Side-chain variation in a minibinder against LngR

A tyrosine near the C-terminus of LngR, a protein from Escherichia, is the landmark of the site examined here, offering a broad aromatic face on a largely helical surface. A 77-residue minibinder lies across this site on two helices. The structures are computed, and each outcome is a predicted shift in binding that has not been measured.

The target sequence is MCQNNANSVSEYVRLNIMVKKGEVLPGTIEGEHFWLLMEILPIHSKKIINAMRDHLVFGISRKEVCEKYSVNNGYLSISIAKLNYTHQIVRNMIHYYKDRQ

The starting binder sequence is NLSLEELKQEEIEDFEKKMKQFEKDAKQYLDNLEKEGDMEGYEIDKAFIALLKKHDYAQHDEEIALLDKLIEEEKNQ

Backbone model:
Amino acid sequence: MCQNNANSVSEYVRLNIMVKKGEVLPGTIEGEHFWLLMEILPIHSKKIINAMRDHLVFGISRKEVCEKYSVNNGYLSISIAKLNYTHQIVRNMIHYYKDRQ
Amino acid sequence: NLSLEELKQEEIEDFEKKMKQFEKDAKQYLDNLEKEGDMEGYEIDKAFIALLKKHDYAQHDEEIALLDKLIEEEKNQ
Repeated sequence: MCQNNANSVSEYVRLNIMVKKGEVLPGTIEGEHFWLLMEILPIHSKKIINAMRDHLVFGISRKEVCEKYSVNNGYLSISIAKLNYTHQIVRNMIHYYKDRQ
Repeated sequence: NLSLEELKQEEIEDFEKKMKQFEKDAKQYLDNLEKEGDMEGYEIDKAFIALLKKHDYAQHDEEIALLDKLIEEEKNQ
């Protein structure tokens, strides 16, 4: 009983940590949401933007998008990290706007 | 089926792996900007990468603190 209860708590905690991190998982963001985040980001390379969209919106693997758009993996990784950071900041900002809802 | 202590250890190991990969990716990113001669972009993004790293460490510390709190609460049952 206690062991099963502890395992259930562990899975619940794991899920809550994942939600709190606010990372955009591949293929999980709507296209309109992606473009709103890109409005904030100072990323100008069309190649990297398309690679990010294909990966984050459509779930195409990092290897495939790097090959398709001729971008290196490190460049893609850092660009995605910039988007994830921006996404987390926006999520934190929602707290300041909830009074109106 | 992990205990809270096993989950904490897994999170620590995953974070170490993540940060090692981040350092490799950051180096490749900055080297590419330098190779292209974009030194203004290099300096701006070097600072942004440092911010990203600081943010990740702060988030990790918060997650570990949460796990430590939950482990302590479990012991007091």

Each step is compared with the parent sequence, the best design up to that point. Mutations are always in the binder, and are carried forward only when they improve on the parent.

L7Q probably leaves the binder holding the target about as tightly, by prediction. The leucine, on helix 1, rests against target S10, V13 and R14, whereas glutamine keeps only S10 and hydrogen-bonds to it. The new bond may offset the lost packing.

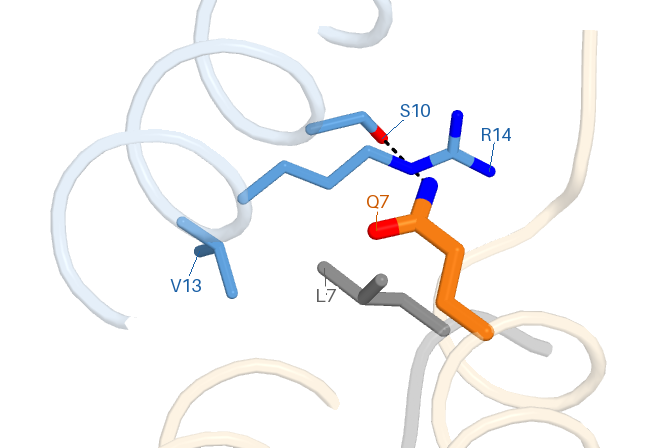
L7Q beside target S10, V13 and R14, with the old side chain gray, the new one orange and target residues blue. The close-ups each come from a single predicted structure, whose polar contacts are dashed; a bond that most other predictions lack is treated as absent in the text.

L66W signals a predicted gain in affinity. Leucine at this helix 2 position makes no consistent contact, but tryptophan reaches target V13 and N16. The larger ring plausibly covers enough surface to outweigh the loss of the salt bridge between binder E62 and target K20. W66 enters the parent sequence.

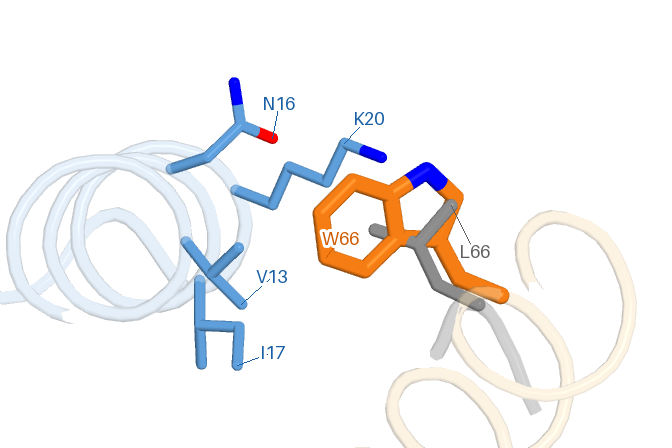
L66W with target V13, N16, I17 and K20.

As a variant of the parent sequence, E63D is predicted to be an about equally effective binder. The glutamate on helix 2 only grazes target I17 and K21, while aspartate settles against I17 and binder Q59 meets target K20. Shortening the acid seems to matter little.

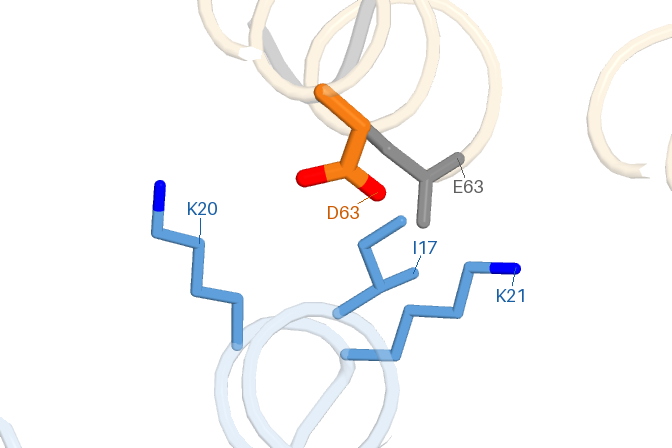
E63D with target I17, K20 and K21.

If we introduce N1T, F22L and F48N together, we expect much looser binding. In the parent, the terminal N1 brushes target A6, F22 on helix 1 covers target I78, and F48 on helix 2 lies against target K82 and Y85. The variant cannot be placed reliably on LngR. Removing the aromatic rings is a plausible cause, although no single mutation can be blamed.

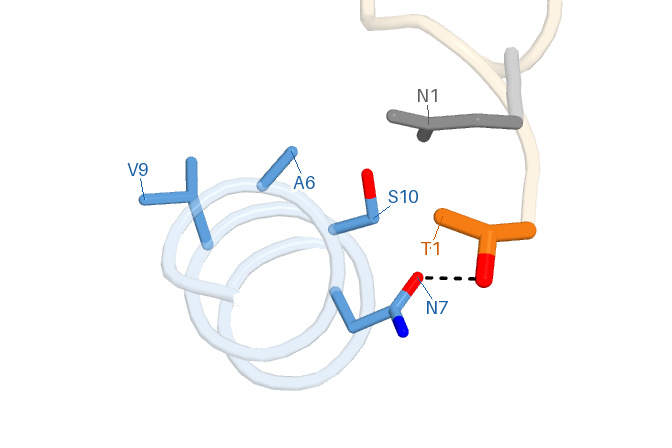
N1T with target A6, N7, V9 and S10.

Y29D is likely, on the prediction, to leave the binder holding the target far more tightly. The helix 1 tyrosine contacts target Y75 and I78 and hydrogen-bonds to K82; aspartate gives up that bond and sits against G74, Y75 and I78. Binder N32 now meets target N72, while binder D25 and Q28 shed some packing. A smaller residue may let this stretch of helix seat more comfortably. D29 is carried forward.

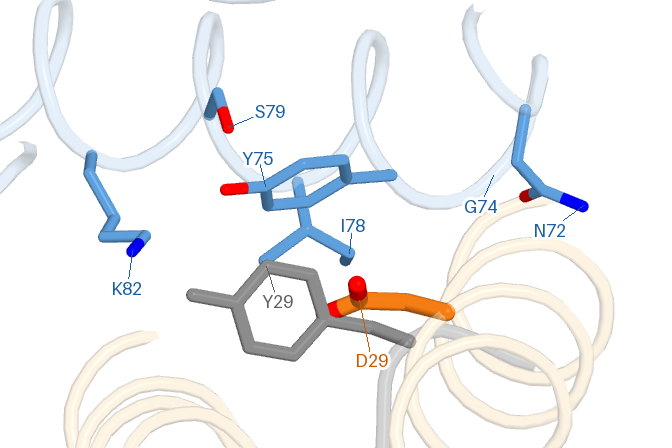
Y29D with target G74, Y75, I78 and K82.

D25T points to a large predicted loss of affinity. The aspartate, on helix 1, hydrogen-bonds to target S77, whereas threonine touches the serine without bonding to it. Its short, branched side chain probably cannot place a polar atom where it is needed, and a new hydrogen bond from binder Q28 to target N73 does not compensate.

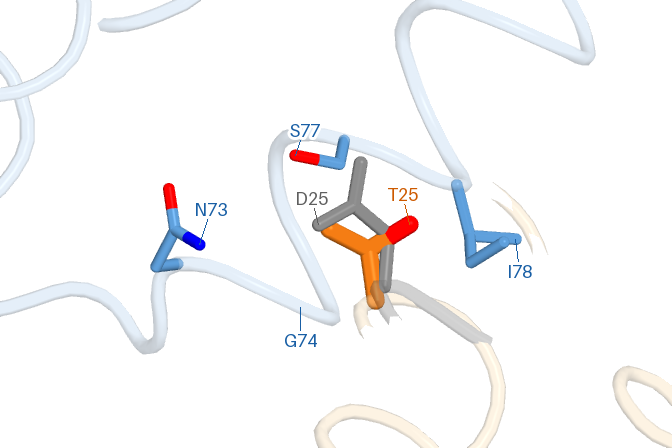
D25T with target N73, G74, S77 and I78.

Set against the parent sequence, L51D is modelled as a comparable binder. The helix 2 leucine leans on target Y85, and aspartate loses that contact. Gains elsewhere, including a salt bridge from binder D25 to target R62, may balance the loss.

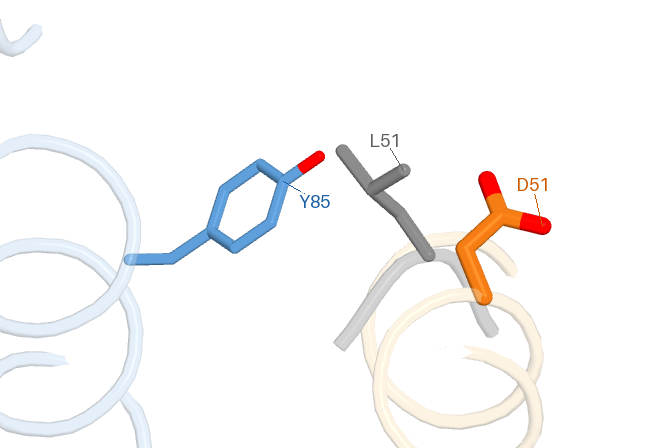
L51D with target Y85.

With F48W introduced, we expect tighter binding. In this parent the phenylalanine rests on target K82, while tryptophan spans L41, K82 and Y85. The broader indole appears to suit a surface formed from a leucine, an aromatic ring and the aliphatic stem of a lysine. Elsewhere, binder L2 and Q28 gain hydrogen bonds to target S10 and N73, respectively. W48 joins the parent sequence.

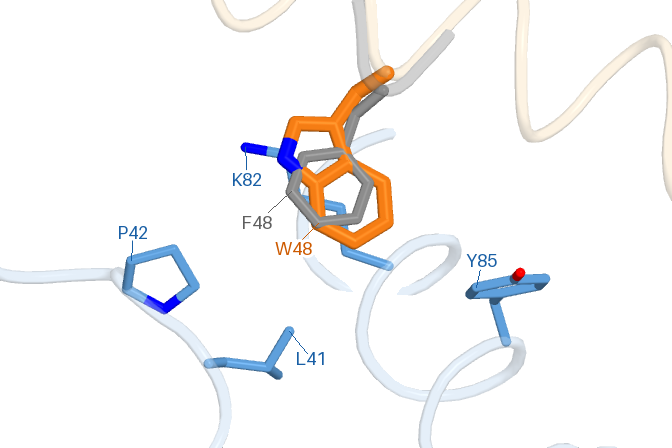
F48W with target L41, P42, K82 and Y85.

L2K probably leaves predicted binding where it was. This loop residue hydrogen-bonds to target S10 through the backbone, which may explain why its side chain can be exchanged. Lysine brings a positive charge close to target R14 without evident cost.

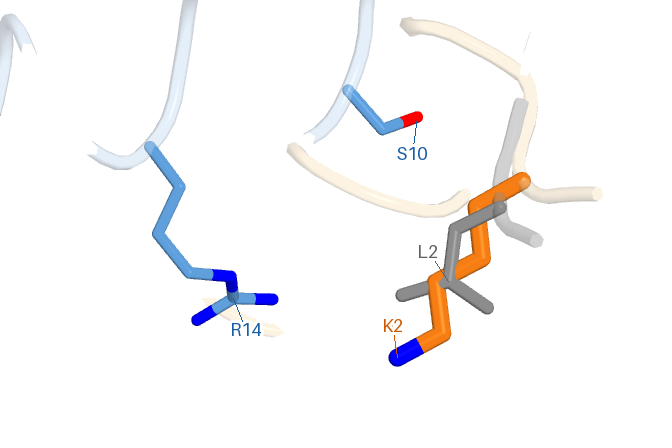
L2K with target S10 and R14.

The combination of D29V, L52Y and E63V registers a large loss in computed affinity. V29 keeps the same target neighbours, as does Y52 on helix 2, which lies against A81, K82 and Y85. V63 trades a salt bridge with target K21 for packing against I17 and K20. Tyrosine may crowd the space that leucine fills, but the contacts do not explain so large a decline, and the mutations are not tested separately.

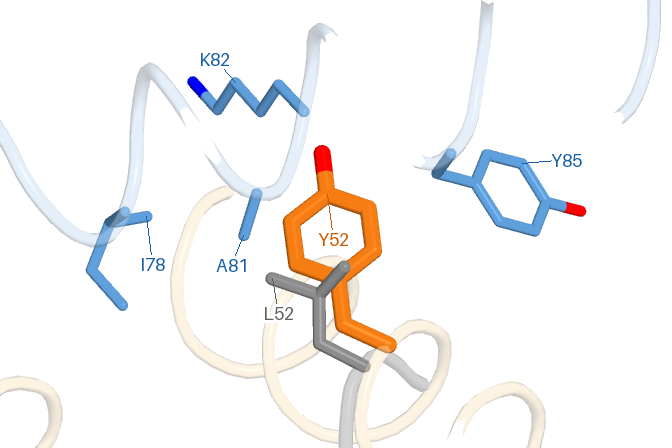
L52Y with target I78, A81, K82 and Y85.

As a variant of the parent sequence, D29H is predicted to bind about equally well. Histidine meets target G74, Y75 and I78 just as aspartate does. This suggests that the gain from Y29D owes more to removing the tyrosine than to adding a negative charge.

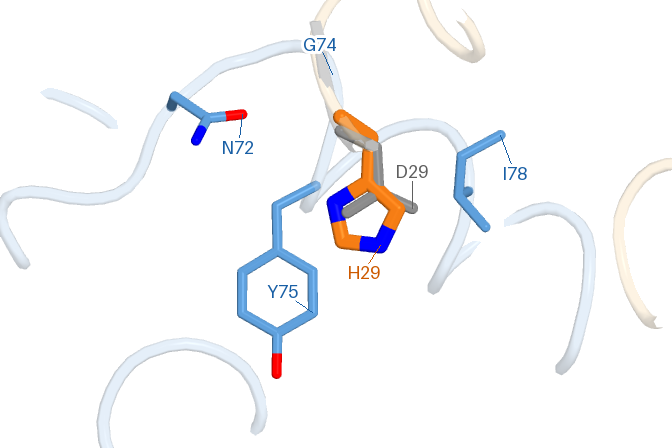
D29H with target N72, G74, Y75 and I78.

If we introduce L2K, Q28E and E63I, the model shows tighter binding. K2 retains the backbone bond to target S10. E28, on helix 1, keeps the hydrogen bond to target N73 and touches G74 instead of bonding to its backbone. I63 replaces the salt bridge to target K21 with packing across I17, K20 and K21, and binder Q59 gains hydrogen bonds to the backbone of those lysines. Isoleucine plausibly suits their aliphatic stems, but although L2K alone is neutral, the effects of Q28E and E63I cannot be separated. All three are carried forward.

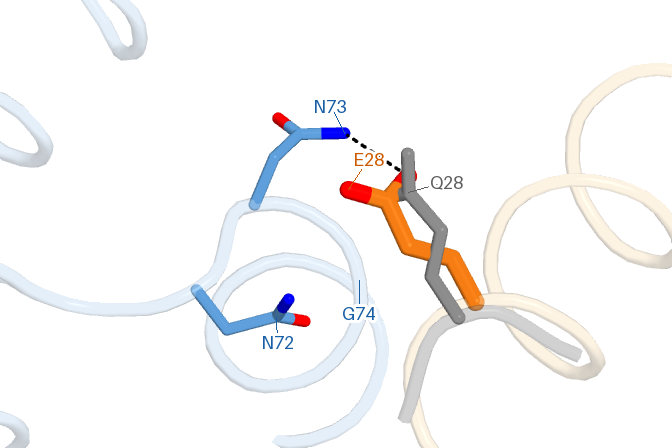
Q28E with target N72, N73 and G74.

N32L most likely leaves modelled binding about as tight as before. The helix 1 asparagine touches target N72, and leucine extends to Y75 as well. Binder D29 meanwhile loses contact with target G74, so the changes may cancel.

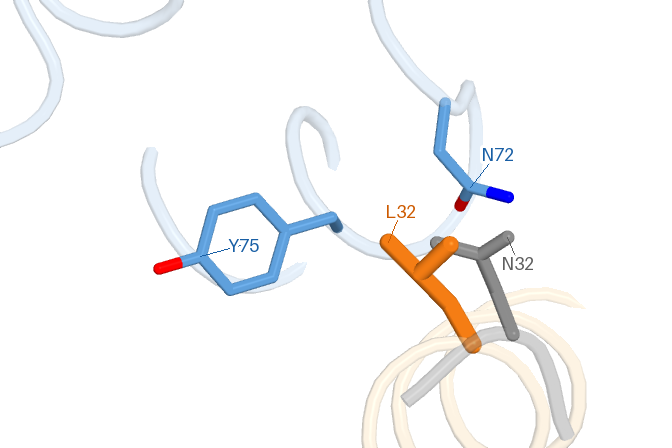
N32L with target N72 and Y75.

E10D signals little change in predicted affinity. The helix 1 glutamate forms a salt bridge with target R14, which the shorter aspartate does not maintain. That pairing appears to contribute little, as is common for salt bridges exposed to water.

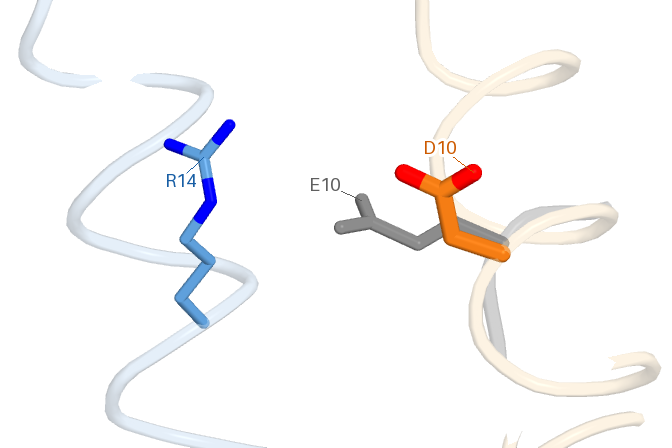
E10D with target R14.

Relative to the parent sequence, the variant with E10D, E11G and A26P is predicted to be a far weaker binder. In the parent, E10 and E11 pair with target R14 and K21, and A26 lies at the edge of target I78. No dependable bound arrangement emerges for the variant. Since E10D alone is tolerated, a reasonable inference is that glycine, proline or both destabilize helix 1.

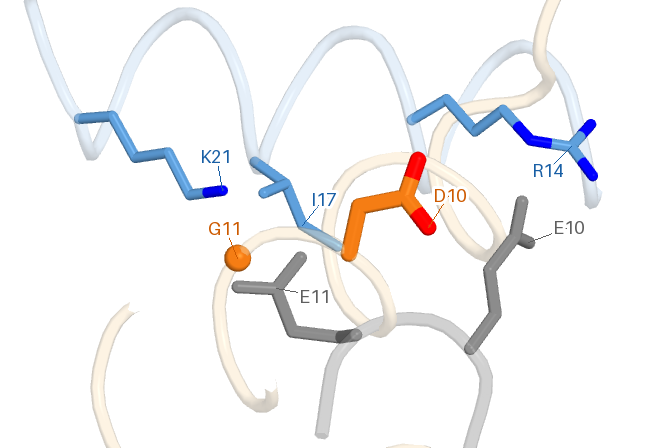
E11G and E10D, overlaid on the parent's pose, with target R14, I17 and K21.

On introducing D25Q, we expect steady binding. Glutamine loses the salt bridge to target R62 but preserves the hydrogen bond to S77. Read alongside D25T, which loses that bond in an earlier parent, this implies that bonding to the serine matters more than charge.

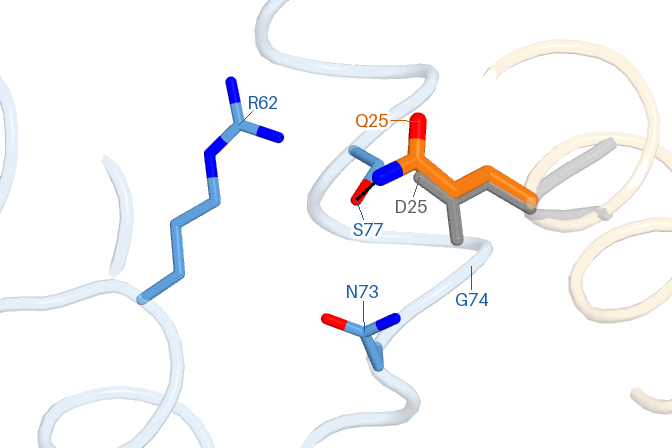
D25Q with target R62, N73, G74 and S77.

Together, K2L, L51F and Q59T probably leave computed affinity much the same. L2 keeps the backbone bond to target S10, and F51 takes over the contact with target Y85. T59, on helix 2, still touches target K21 and hydrogen-bonds to Q88, but no longer bonds to the backbone of K20 and K21. Those bonds may be dispensable, unless the other mutations mask their loss.

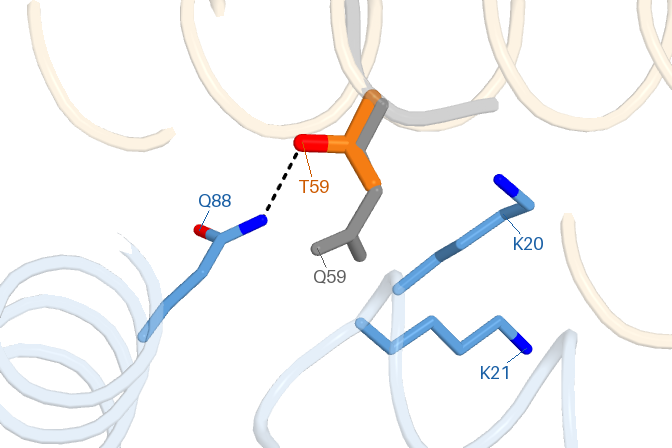
Q59T with target K20, K21 and Q88.

E11D registers as roughly neutral for predicted affinity. Aspartate keeps the salt bridge that glutamate makes with target K21, presumably because the flexible lysine can adjust to a shorter partner.

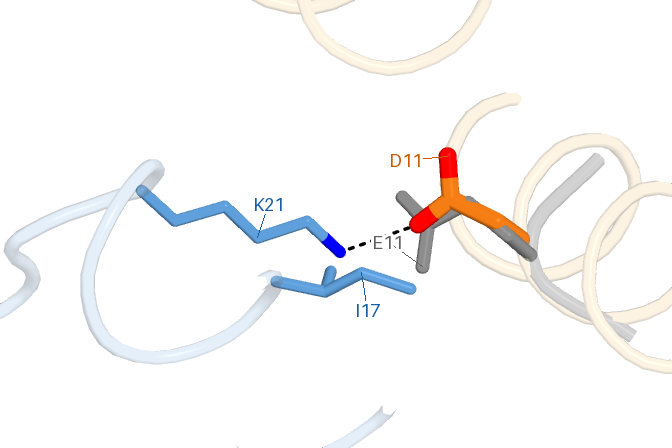
E11D with target I17 and K21.

As a variant of the parent sequence, the design with N1Y, Q59W and I63W is predicted to be a weaker binder. Y1 firms up a marginal contact with target N7. W59 touches target Q88 but loses the glutamine's hydrogen bonds, and W63 shifts from target K21 towards N16 while keeping I17 and K20. Binder W48 and W66 also lose contact with target L41 and K20, respectively. The added bulk may displace helix 2, though no one mutation is isolated.

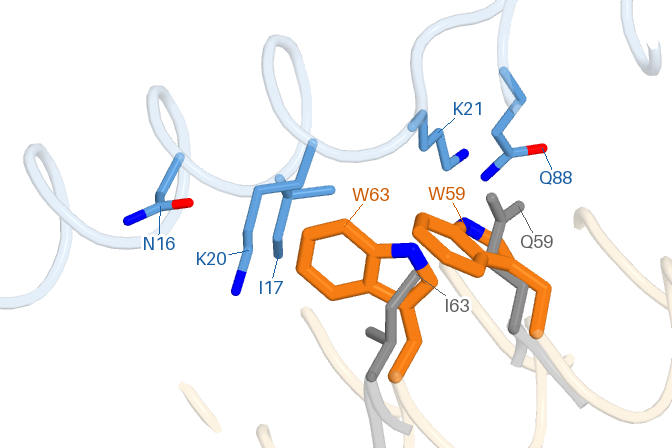
I63W and Q59W with target N16, I17, K20, K21 and Q88.

The best design of the series carries L2K, Q28E, Y29D, F48W, E63I and L66W. It is predicted to bind far better than the starting sequence, and its interface is modelled with confidence.

Its sequence is NKSLEELKQEEIEDFEKKMKQFEKDAKEDLDNLEKEGDMEGYEIDKAWIALLKKHDYAQHDEIIAWLDKLIEEEKNQ

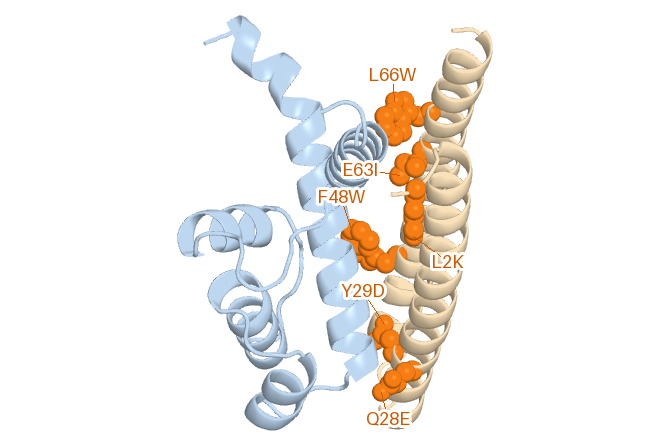
The whole final complex, with the target pale blue, the binder pale orange and the side chains that differ from the start as orange spheres.

The predictions favor a binder that covers the nonpolar surfaces of LngR with helix 2. The clearest preferences there are for tryptophan at position 48, against target L41, K82 and Y85, and at position 66, against target Y12, V13, N16 and K20. Leucine at 52, isoleucine at 63 and, on helix 1, phenylalanine at 22 and glutamate at 28 are also favored, though only on the evidence of combined mutations. Facing target G74 to I78, the predictions favor a polar residue smaller than tyrosine at 29, such as aspartate or histidine, and an aspartate or glutamine at 25 that can hydrogen-bond to target S77.

Binder positions 2, 7, 10, 32 and 51 tolerate the single mutations tried, and position 11 accepts either acid. The predictions argue against threonine at 25 and tyrosine at 29 and, less specifically, against stripping the rings from 22 and 48 together, placing glycine and proline within helix 1, or crowding 52, 59 and 63 with large aromatic side chains.